Target, an ANTAR domain-containing protein from an unclassified Streptomyces: MTTSREQWARTDGTFETAITRLESRNAQLQQAVDSHAVVDQAIGVLIAVYGLEPAAGFEVLREVSQRTNTKLHAIAATLIGWALGDPLPAQVRQELESAAQVRARCQDVQDQNVSSGQRPRS

Starting design, a 63-residue minibinder: SNKEKALILNLAYELYHLYPSYRRIIKELEELGEEGEEIKRIVKKEFEKQKSRIISKLRELIS

Predicted starting complex, target first:
Amino acid sequence: MTTSREQWARTDGTFETAITRLESRNAQLQQAVDSHAVVDQAIGVLIAVYGLEPAAGFEVLREVSQRTNTKLHAIAATLIGWALGDPLPAQVRQELESAAQVRARCQDVQDQNVSSGQRPRS
Amino acid sequence: SNKEKALILNLAYELYHLYPSYRRIIKELEELGEEGEEIKRIVKKEFEKQKSRIISKLRELIS
């Protein structure tokens, strides 16, 4: 019963709620591993490493993909591999650093201006 | 480790998705007009706090 108490707690409402949340999270993780998750995770890495906003992170991936003639998902997977400890190919590193640093500087300027008031026309 | 790799992936995913959650809340608060302005400030501070925590952990794990 004492050891079963912990299993029993898993059949009480608290455990069923936790299992339901884990099952929902697990389904989200499986869906995220498909194609969108790799890109989302790569953007998360770019946000953390370069301080980019998500849209800028996506544009960095797109630019690196274009300059290396490599599909977007492959670039995202390469960045994820790098975050997990794999080496980053030199061409990808060079294009990544260039694209990310330009956009990080643009974000700093926009943050200092504090404003959507910088829209020139629309 | 596999636990550390899973954490990196989960934190990176969570970091990206923190932004649409934040933007949705801000949009709802903007519908309140001036009544929502102080609440937006509080939500922005909480967003920045959560963002900073995730970023710090990711940088530690990746480096």

The target's site is mostly helical. It includes a polar patch at Asp40 and Gln41, a largely nonpolar stretch from Ile43 to Val49, the loop residues Leu52 and Glu53 followed by Pro54, and a cluster of Ile80, Trp82, Ala83 and Leu84. The binder meets it with two helices, and every change below is made in the binder. All structures here are computed models, and all binding outcomes are predictions drawn from them rather than measurements.

## Candidate 1

Problem: What follows from arginine in place of Glu4 and alanine in place of Leu7, both in the first helix?

Solution: The pair is predicted to be beneficial and becomes the running best. Neither original residue has a steady contact with the target. Now the pose shifts, and Arg4 grazes the target's Ala83 and Leu84, while Ala7 stays clear. Arginine's longer reach may help, though the two changes are not tested separately.

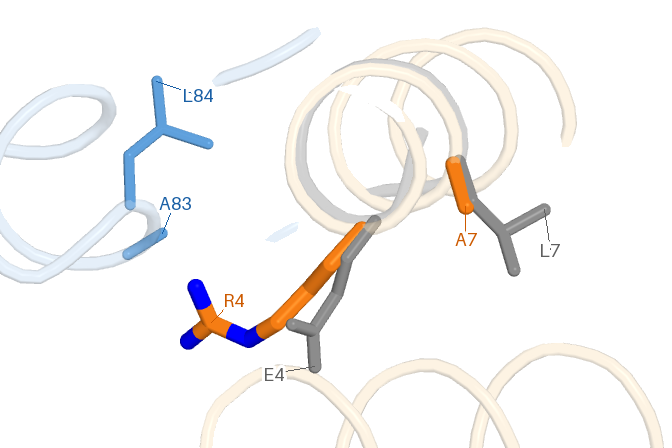
Arginine replaces Glu4 and alanine replaces Leu7, shown with the target's Ala83 and Leu84 (old side chains gray, new ones orange, target residues blue). Here and below, any dashes link polar atoms that lie close in one sampled model; the text counts only contacts that most of the models share.

## Candidate 2

Problem: How does the first helix fare with valine in place of Tyr19 and lysine in place of Glu28?

Solution: The prediction is strongly deleterious. Tyr19 rests against the target's Ile47 and Pro54, whereas the shorter valine keeps only Pro54. Position 28 makes no steady contact either way. The pose shifts, bringing binder Leu9 onto target Ile80 and binder Ile62 onto target Val45, but these gains apparently do not compensate.

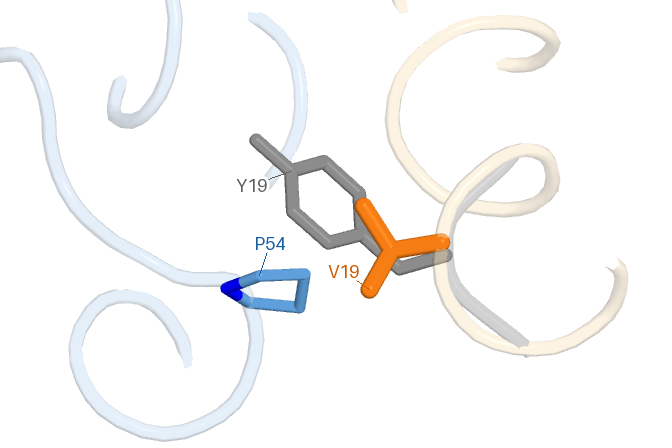
Valine replaces Tyr19 beside the target's Pro54, with the old binder laid onto the new pose.

## Candidate 3

Problem: What if valine in place of Tyr19 comes with asparagine in place of Glu30, also in the first helix?

Solution: This too is predicted to be strongly deleterious. Valine again loses the target's Ile47, and position 30 stays off the interface. With the same result beside two different noncontacting partners, removing the large tyrosine ring is the likely cause.

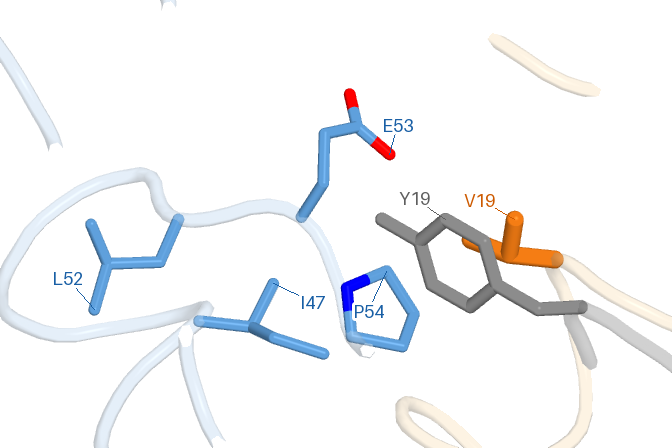
Valine replaces Tyr19 near the target's Ile47, Leu52, Glu53 and Pro54.

## Candidate 4

Problem: What is the effect of valine in place of Leu9 in the first helix and threonine in place of Ile55 in the second?

Solution: A deleterious effect is predicted. Position 9 still touches the target's Gln41 and Leu84, and position 55 still touches its Ala48, so the contacts do not explain the decline. Valine may fit less snugly, or threonine's hydroxyl may suit a nonpolar neighbor poorly.

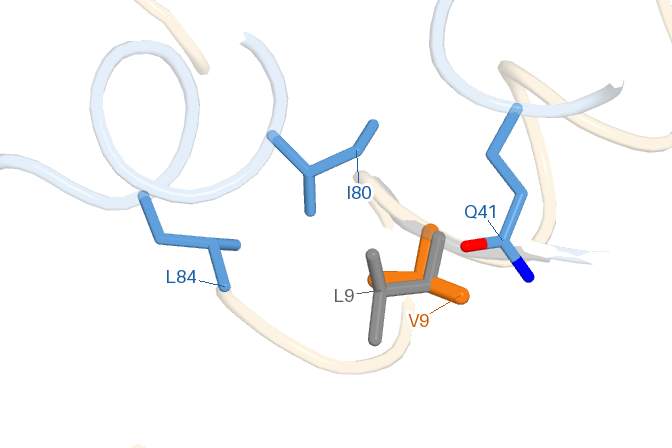
Valine replaces Leu9 near the target's Gln41, Ile80 and Leu84.

## Candidate 5

Problem: How does the binder respond to asparagine in place of Ala12, midway along its interface, and valine in place of Ile55?

Solution: The combination is predicted to be strongly deleterious, and no reliable bound arrangement emerges. Ala12 lies against the target's Gln41 and Gly44, and Ile55 against its Ala48. Because glycine has no side chain, a helix can approach it closely, which plausibly leaves too little room for asparagine.

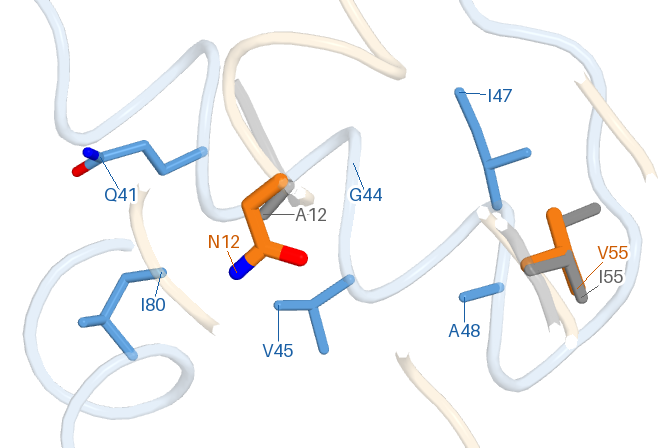
Asparagine replaces Ala12 and valine replaces Ile55, laid onto the earlier pose near the target's Gln41, Gly44 and Ala48.

## Candidate 6

Problem: The first helix takes methionine in place of Pro20 and leucine in place of Arg23, and the second takes glutamate in place of Arg53 and valine in place of Ile55. What results?

Solution: The set is predicted to be beneficial, and all four changes enter the running best. Met20 and Leu23 settle against the target's Pro54, which their predecessors did not steadily reach. Val55 keeps target Ala48, and the binder's Glu53 makes no steady contact. As the pose shifts, binder Tyr19 gains the target's Glu53, while binder Tyr13 leaves target Ala37 and Asp40.

Nonpolar cover for the target's proline ring is a plausible reason, and removing the binder's proline may steady its helix, but no single change can claim the credit. Valine at 55 is evidently acceptable here, which casts suspicion on Asn12 in candidate 5.

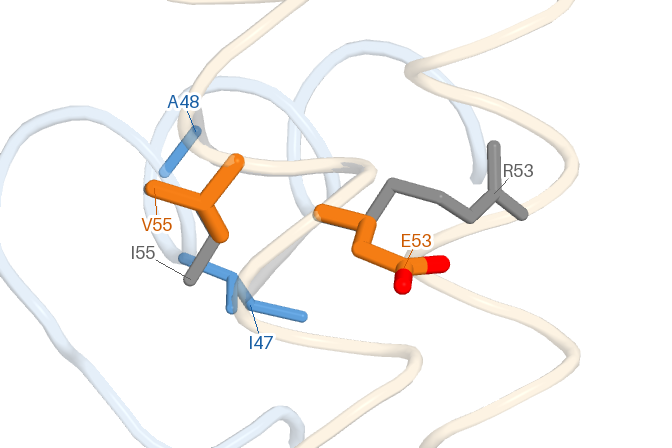
Valine replaces Ile55 and glutamate replaces Arg53, shown with the target's Ile47 and Ala48.

## Candidate 7

Problem: What comes of arginine in place of Leu15, histidine in place of Tyr19, alanine in place of Met20 and phenylalanine in place of Leu23, all in the first helix?

Solution: Together they are predicted to be strongly deleterious, leaving the binder's placement uncertain. Leu15 covers the target's Gly44, Ile47 and Ala48, a nonpolar surface with little to offer a charged arginine. The other changes all disturb residues around target Pro54, so the cost cannot be apportioned.

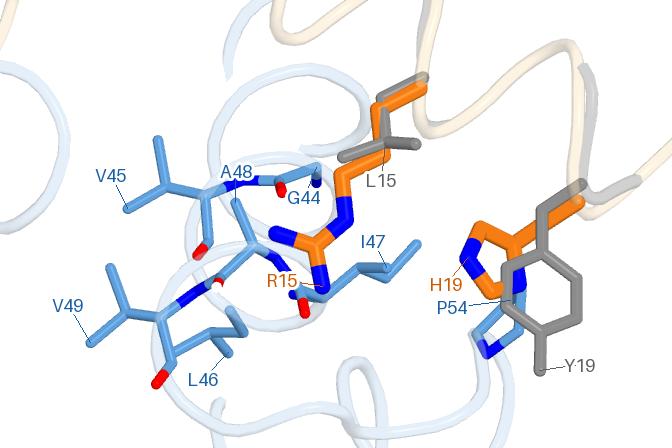
Histidine replaces Tyr19 and arginine replaces Leu15, laid onto the earlier pose near the target's Gly44, Ile47, Ala48 and Pro54.

## Candidate 8

Problem: What happens with glycine in place of Tyr13 in the first helix and methionine in place of Ile62 at the end of the second?

Solution: The predicted effect is neutral, and the running best stands. Gly13 only brushes the target's Gln41, where tyrosine packed, and the binder's Leu9 loses a backbone hydrogen bond to that glutamine. Met62 keeps target Ala83 but not Trp82. These lost contacts seem to matter little.

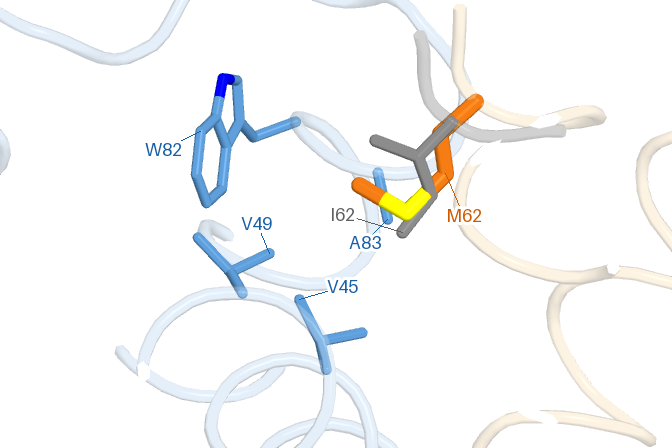
Methionine replaces Ile62 near the target's Val45, Val49, Trp82 and Ala83.

## Candidate 9

Problem: How does the first helix fare with glycine in place of Ala12, phenylalanine in place of both Leu15 and Tyr16, and glutamine in place of Met20?

Solution: A strongly deleterious outcome is predicted, with no dependable model of the complex. The original residues span the target from Asp40 to Pro54. Glycine may loosen the helix, a ring at 15 may crowd target Gly44, and Phe16 lacks tyrosine's hydroxyl. Glutamine also brings polarity toward target Pro54. Any of these could contribute.

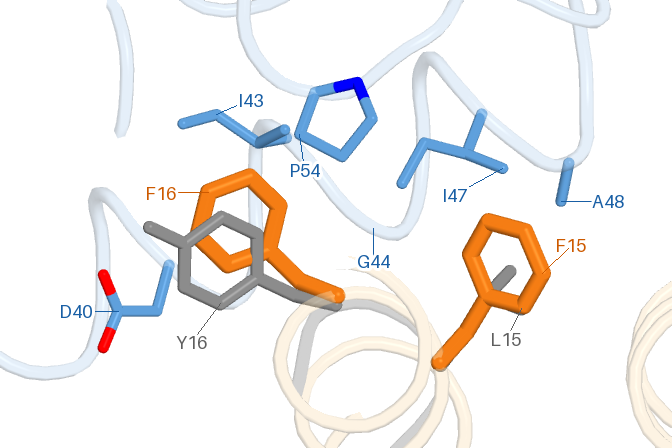
Phenylalanines replace Tyr16 and Leu15, laid onto the earlier pose near the target's Asp40, Ile43, Gly44, Ile47, Ala48 and Pro54.

## Candidate 10

Problem: What is expected from lysine in place of Ala12 and, in the second helix, tyrosine in place of Arg59?

Solution: These changes are predicted to be strongly deleterious, and the binder finds no convincing position. Lysine probably overfills the space beside the target's Gly44. Arg59 hydrogen-bonds to the backbone of target Ala48 and Val49, and tyrosine is unlikely to reproduce arginine's grip on such carbonyls.

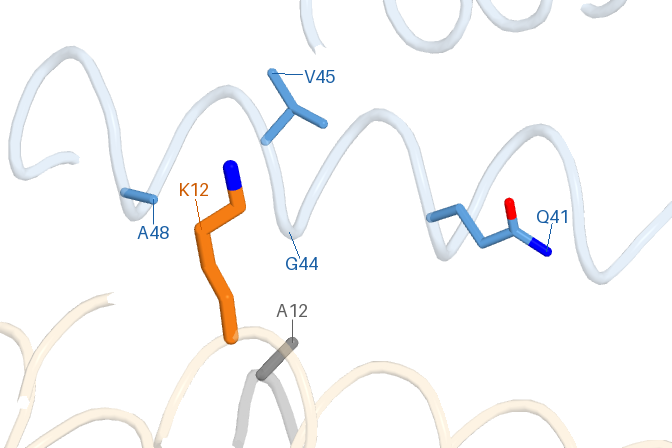
Lysine replaces Ala12 near the target's Gln41, Gly44, Val45 and Ala48.

## Candidate 11

Problem: Early in the first helix, what do glutamine in place of Arg4 and phenylalanine in place of Ile8 do?

Solution: They are predicted to be deleterious. In the running best, Arg4 hydrogen-bonds to the backbone of the target's Leu84, while glutamine makes no steady contact. Phe8 keeps isoleucine's partners, target Ala83 and Leu84, and adds Val45. Binder Leu9 and Tyr13 also gain packing, yet the lost arginine bond, or strain from the ring, may outweigh it all.

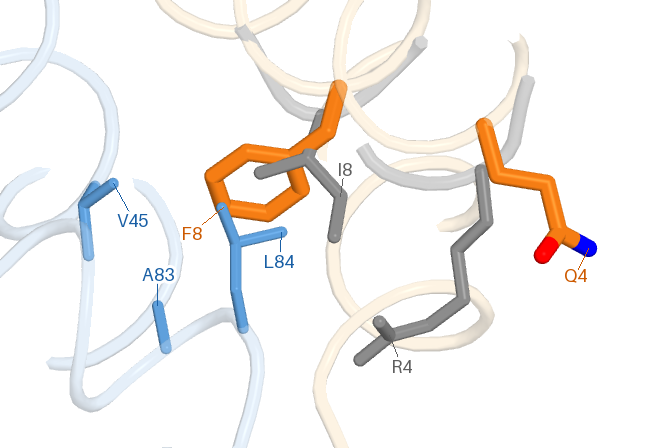
Phenylalanine replaces Ile8 and glutamine replaces Arg4 near the target's Val45, Ala83 and Leu84.

## Candidate 12

Problem: How do phenylalanine in place of Leu9 and, in the second helix, isoleucine in place of Leu58 affect the design?

Solution: The prediction is deleterious. Phe9 adds the target's Ile80 to Gln41 and Leu84 but loses the backbone hydrogen bond to Gln41. Ile58 keeps target Ala48, and binder Ile62 slips off target Trp82. Candidate 8 tolerates those same losses, so the contacts leave this result unexplained.

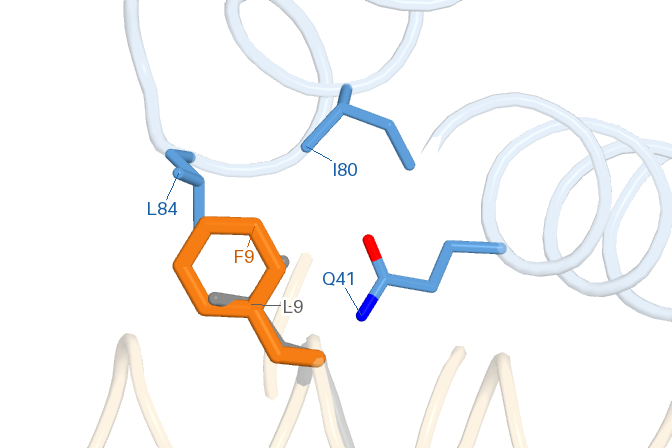
Phenylalanine replaces Leu9 near the target's Gln41, Ile80 and Leu84.

## Candidate 13

Problem: The first helix receives asparagine in place of Arg4 and arginine in place of Leu23, and the second receives lysine in place of Arg41 and methionine in place of Lys44. What follows?

Solution: This set is predicted to be deleterious. Asn4 loses the bond to the target's Leu84, Arg23 leaves its Pro54, and binder Leu15 comes off its Gly44. Binder positions 41 and 44 remain outside the interface. The likeliest cost is giving up contacts at both ends of the site.

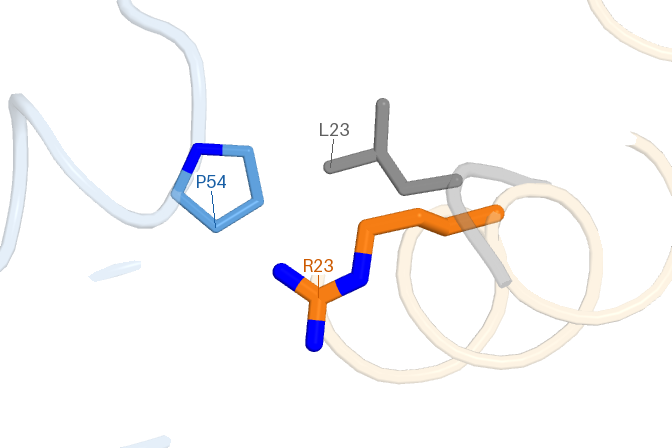
Arginine replaces Leu23 near the target's Pro54.

## Candidate 14

Problem: What results from isoleucine in place of Leu15 and leucine in place of Tyr19, a helical turn apart?

Solution: The predicted result is strongly deleterious. Ile15 keeps the target's Gly44 but loses Ile47 and Ala48, perhaps because it branches nearer the backbone. Leu19 retains target Ile47 and Pro54 but misses Glu53. Both side chains are nonpolar, so shape appears to matter as well.

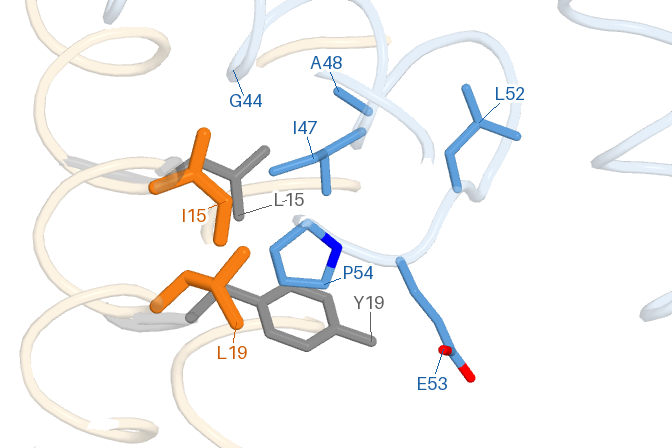
Leucine replaces Tyr19 and isoleucine replaces Leu15 near the target's Gly44, Ile47, Ala48, Glu53 and Pro54.

## Candidate 15

Problem: How does the first helix do with histidine in place of Tyr16 and leucine in place of Tyr19?

Solution: Again the prediction is strongly deleterious. His16 keeps the target's Asp40 and Ile43, even hydrogen-bonding to Asp40, but no longer reaches Pro54. Leu19 misses target Glu53, and binder Met20 also leaves Pro54. The new bond seemingly cannot repay the thinner packing around that proline.

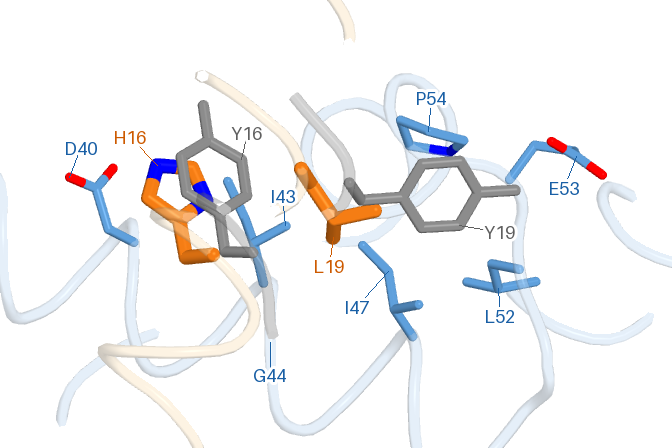
Histidine replaces Tyr16 and leucine replaces Tyr19 near the target's Asp40, Ile43, Ile47, Glu53 and Pro54.

## Candidate 16

Problem: What about methionine in place of Ile8 and glutamate in place of Tyr19, both in the first helix?

Solution: The pair is predicted to be strongly deleterious. Met8 preserves contact with the target's Ala83 and Leu84, though binder Leu9 trades Leu84 for Ile80. Glu19 touches target Ile47 and Pro54 but loses Glu53. It supplies no broad ring and puts negative charge near the target's own glutamate, probably a poor match.

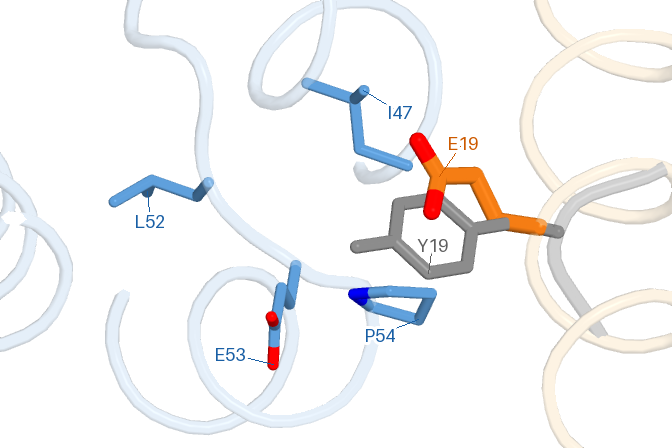
Glutamate replaces Tyr19 near the target's Ile47, Leu52, Glu53 and Pro54.

## Candidate 17

Problem: What is the outcome of methionine in place of His17 in the first helix and alanine in place of Ile62 in the second?

Solution: It is predicted to be strongly deleterious. Methionine cannot keep histidine's hydrogen bond to the target's Asp40, and Ala62 loses target Trp82 and only skims Ala83. The pose shifts, drawing binder Ile8 off target Ala83 and binder Leu15 off target Gly44. Either change could be responsible.

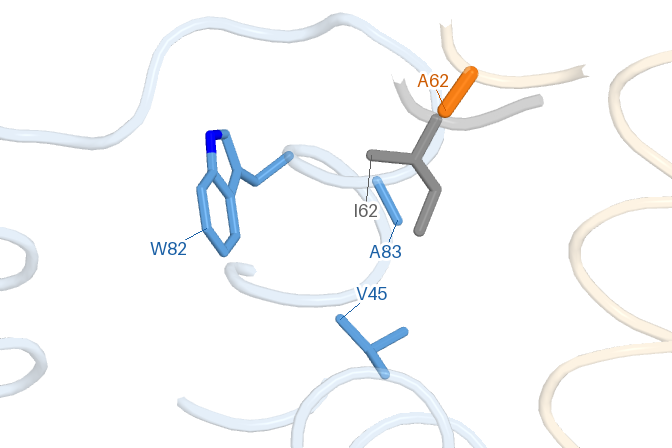
Alanine replaces Ile62 near the target's Val45, Trp82 and Ala83.

## Candidate 18

Problem: What happens with threonine in place of Ile25 in the first helix, plus arginine in place of Ile39, glutamate in place of Gln50 and alanine in place of Val55 in the second?

Solution: The changes are predicted to be neutral and are not kept. Binder positions 25, 39 and 50 have no steady target contact, and Ala55 still meets the target's Ala48, suggesting that position needs little bulk. Binder Ala12 and Leu15 lose contact with target Gly44 at no evident cost.

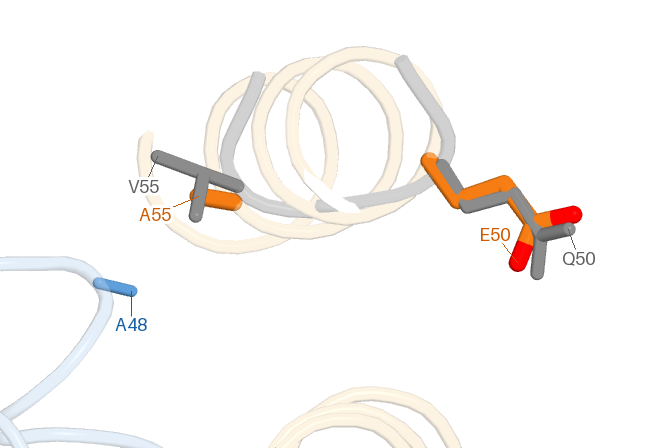
Alanine replaces Val55 and glutamate replaces Gln50, shown with the target's Ala48.

## Candidate 19

Problem: How does the binder fare with tryptophan in place of both Leu15 in the first helix and Ile62 in the second?

Solution: A strongly deleterious effect is predicted, and no trustworthy pose is found. Leu15 fits against the target's Gly44, Ile47 and Ala48, and Ile62 against its Trp82 and Ala83. Bulky indole rings at either spot could hold the helices apart.

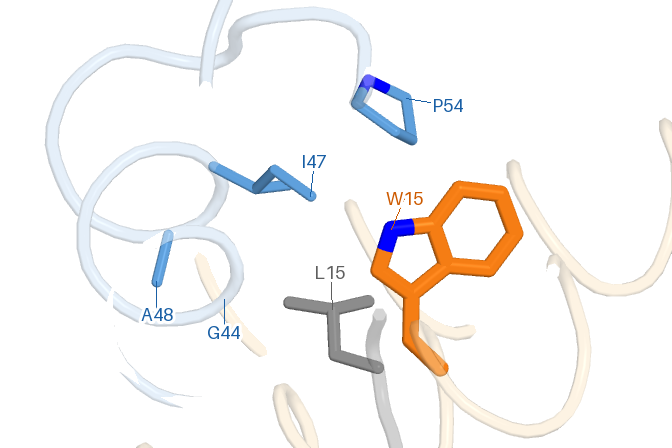
Tryptophan replaces Leu15 near the target's Gly44, Ile47, Ala48 and Pro54.

## The design and its target

The best design overall is candidate 6, which also carries the changes from candidate 1. It is predicted to bind far better than the starting design, with a confidently modeled interface.

Final sequence: SNKRKAAILNLAYELYHLYMSYLRIIKELEELGEEGEEIKRIVKKEFEKQKSEIVSKLRELIS

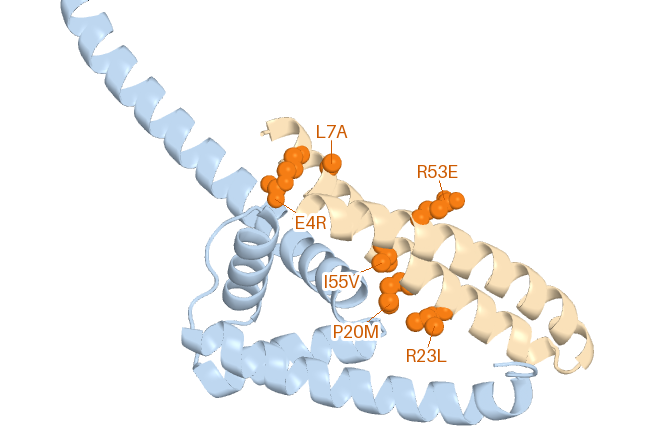
The whole final complex, with the target pale blue, the binder pale orange and side chains that differ from the start as orange spheres.

Since changes always come in groups, these preferences are inferences. At the center, the predictions favor a small alanine at binder position 12 and leucine at 15, over the target's Gly44, Ile47 and Ala48. Around the target's Pro54 they favor tyrosines at binder positions 16 and 19, backed by nonpolar Met20 and Leu23. The case for Tyr19 is the clearest.

Near the target's Ala83 and Leu84, the models prefer medium-sized nonpolar side chains on the binder: Ile8, Leu9, and isoleucine or methionine at 62. The favored polar links run from binder Arg4 to the backbone of target Leu84, from binder His17 to target Asp40, and from binder Arg59 to the backbone of target Ala48 and Val49. Binder position 13 appears forgiving, and 55 accepts nonpolar residues as small as alanine.

The predictions argue against bulk or charge at binder positions 12 and 15, against giving up the ring at 19, and against trading away those polar links for extra packing.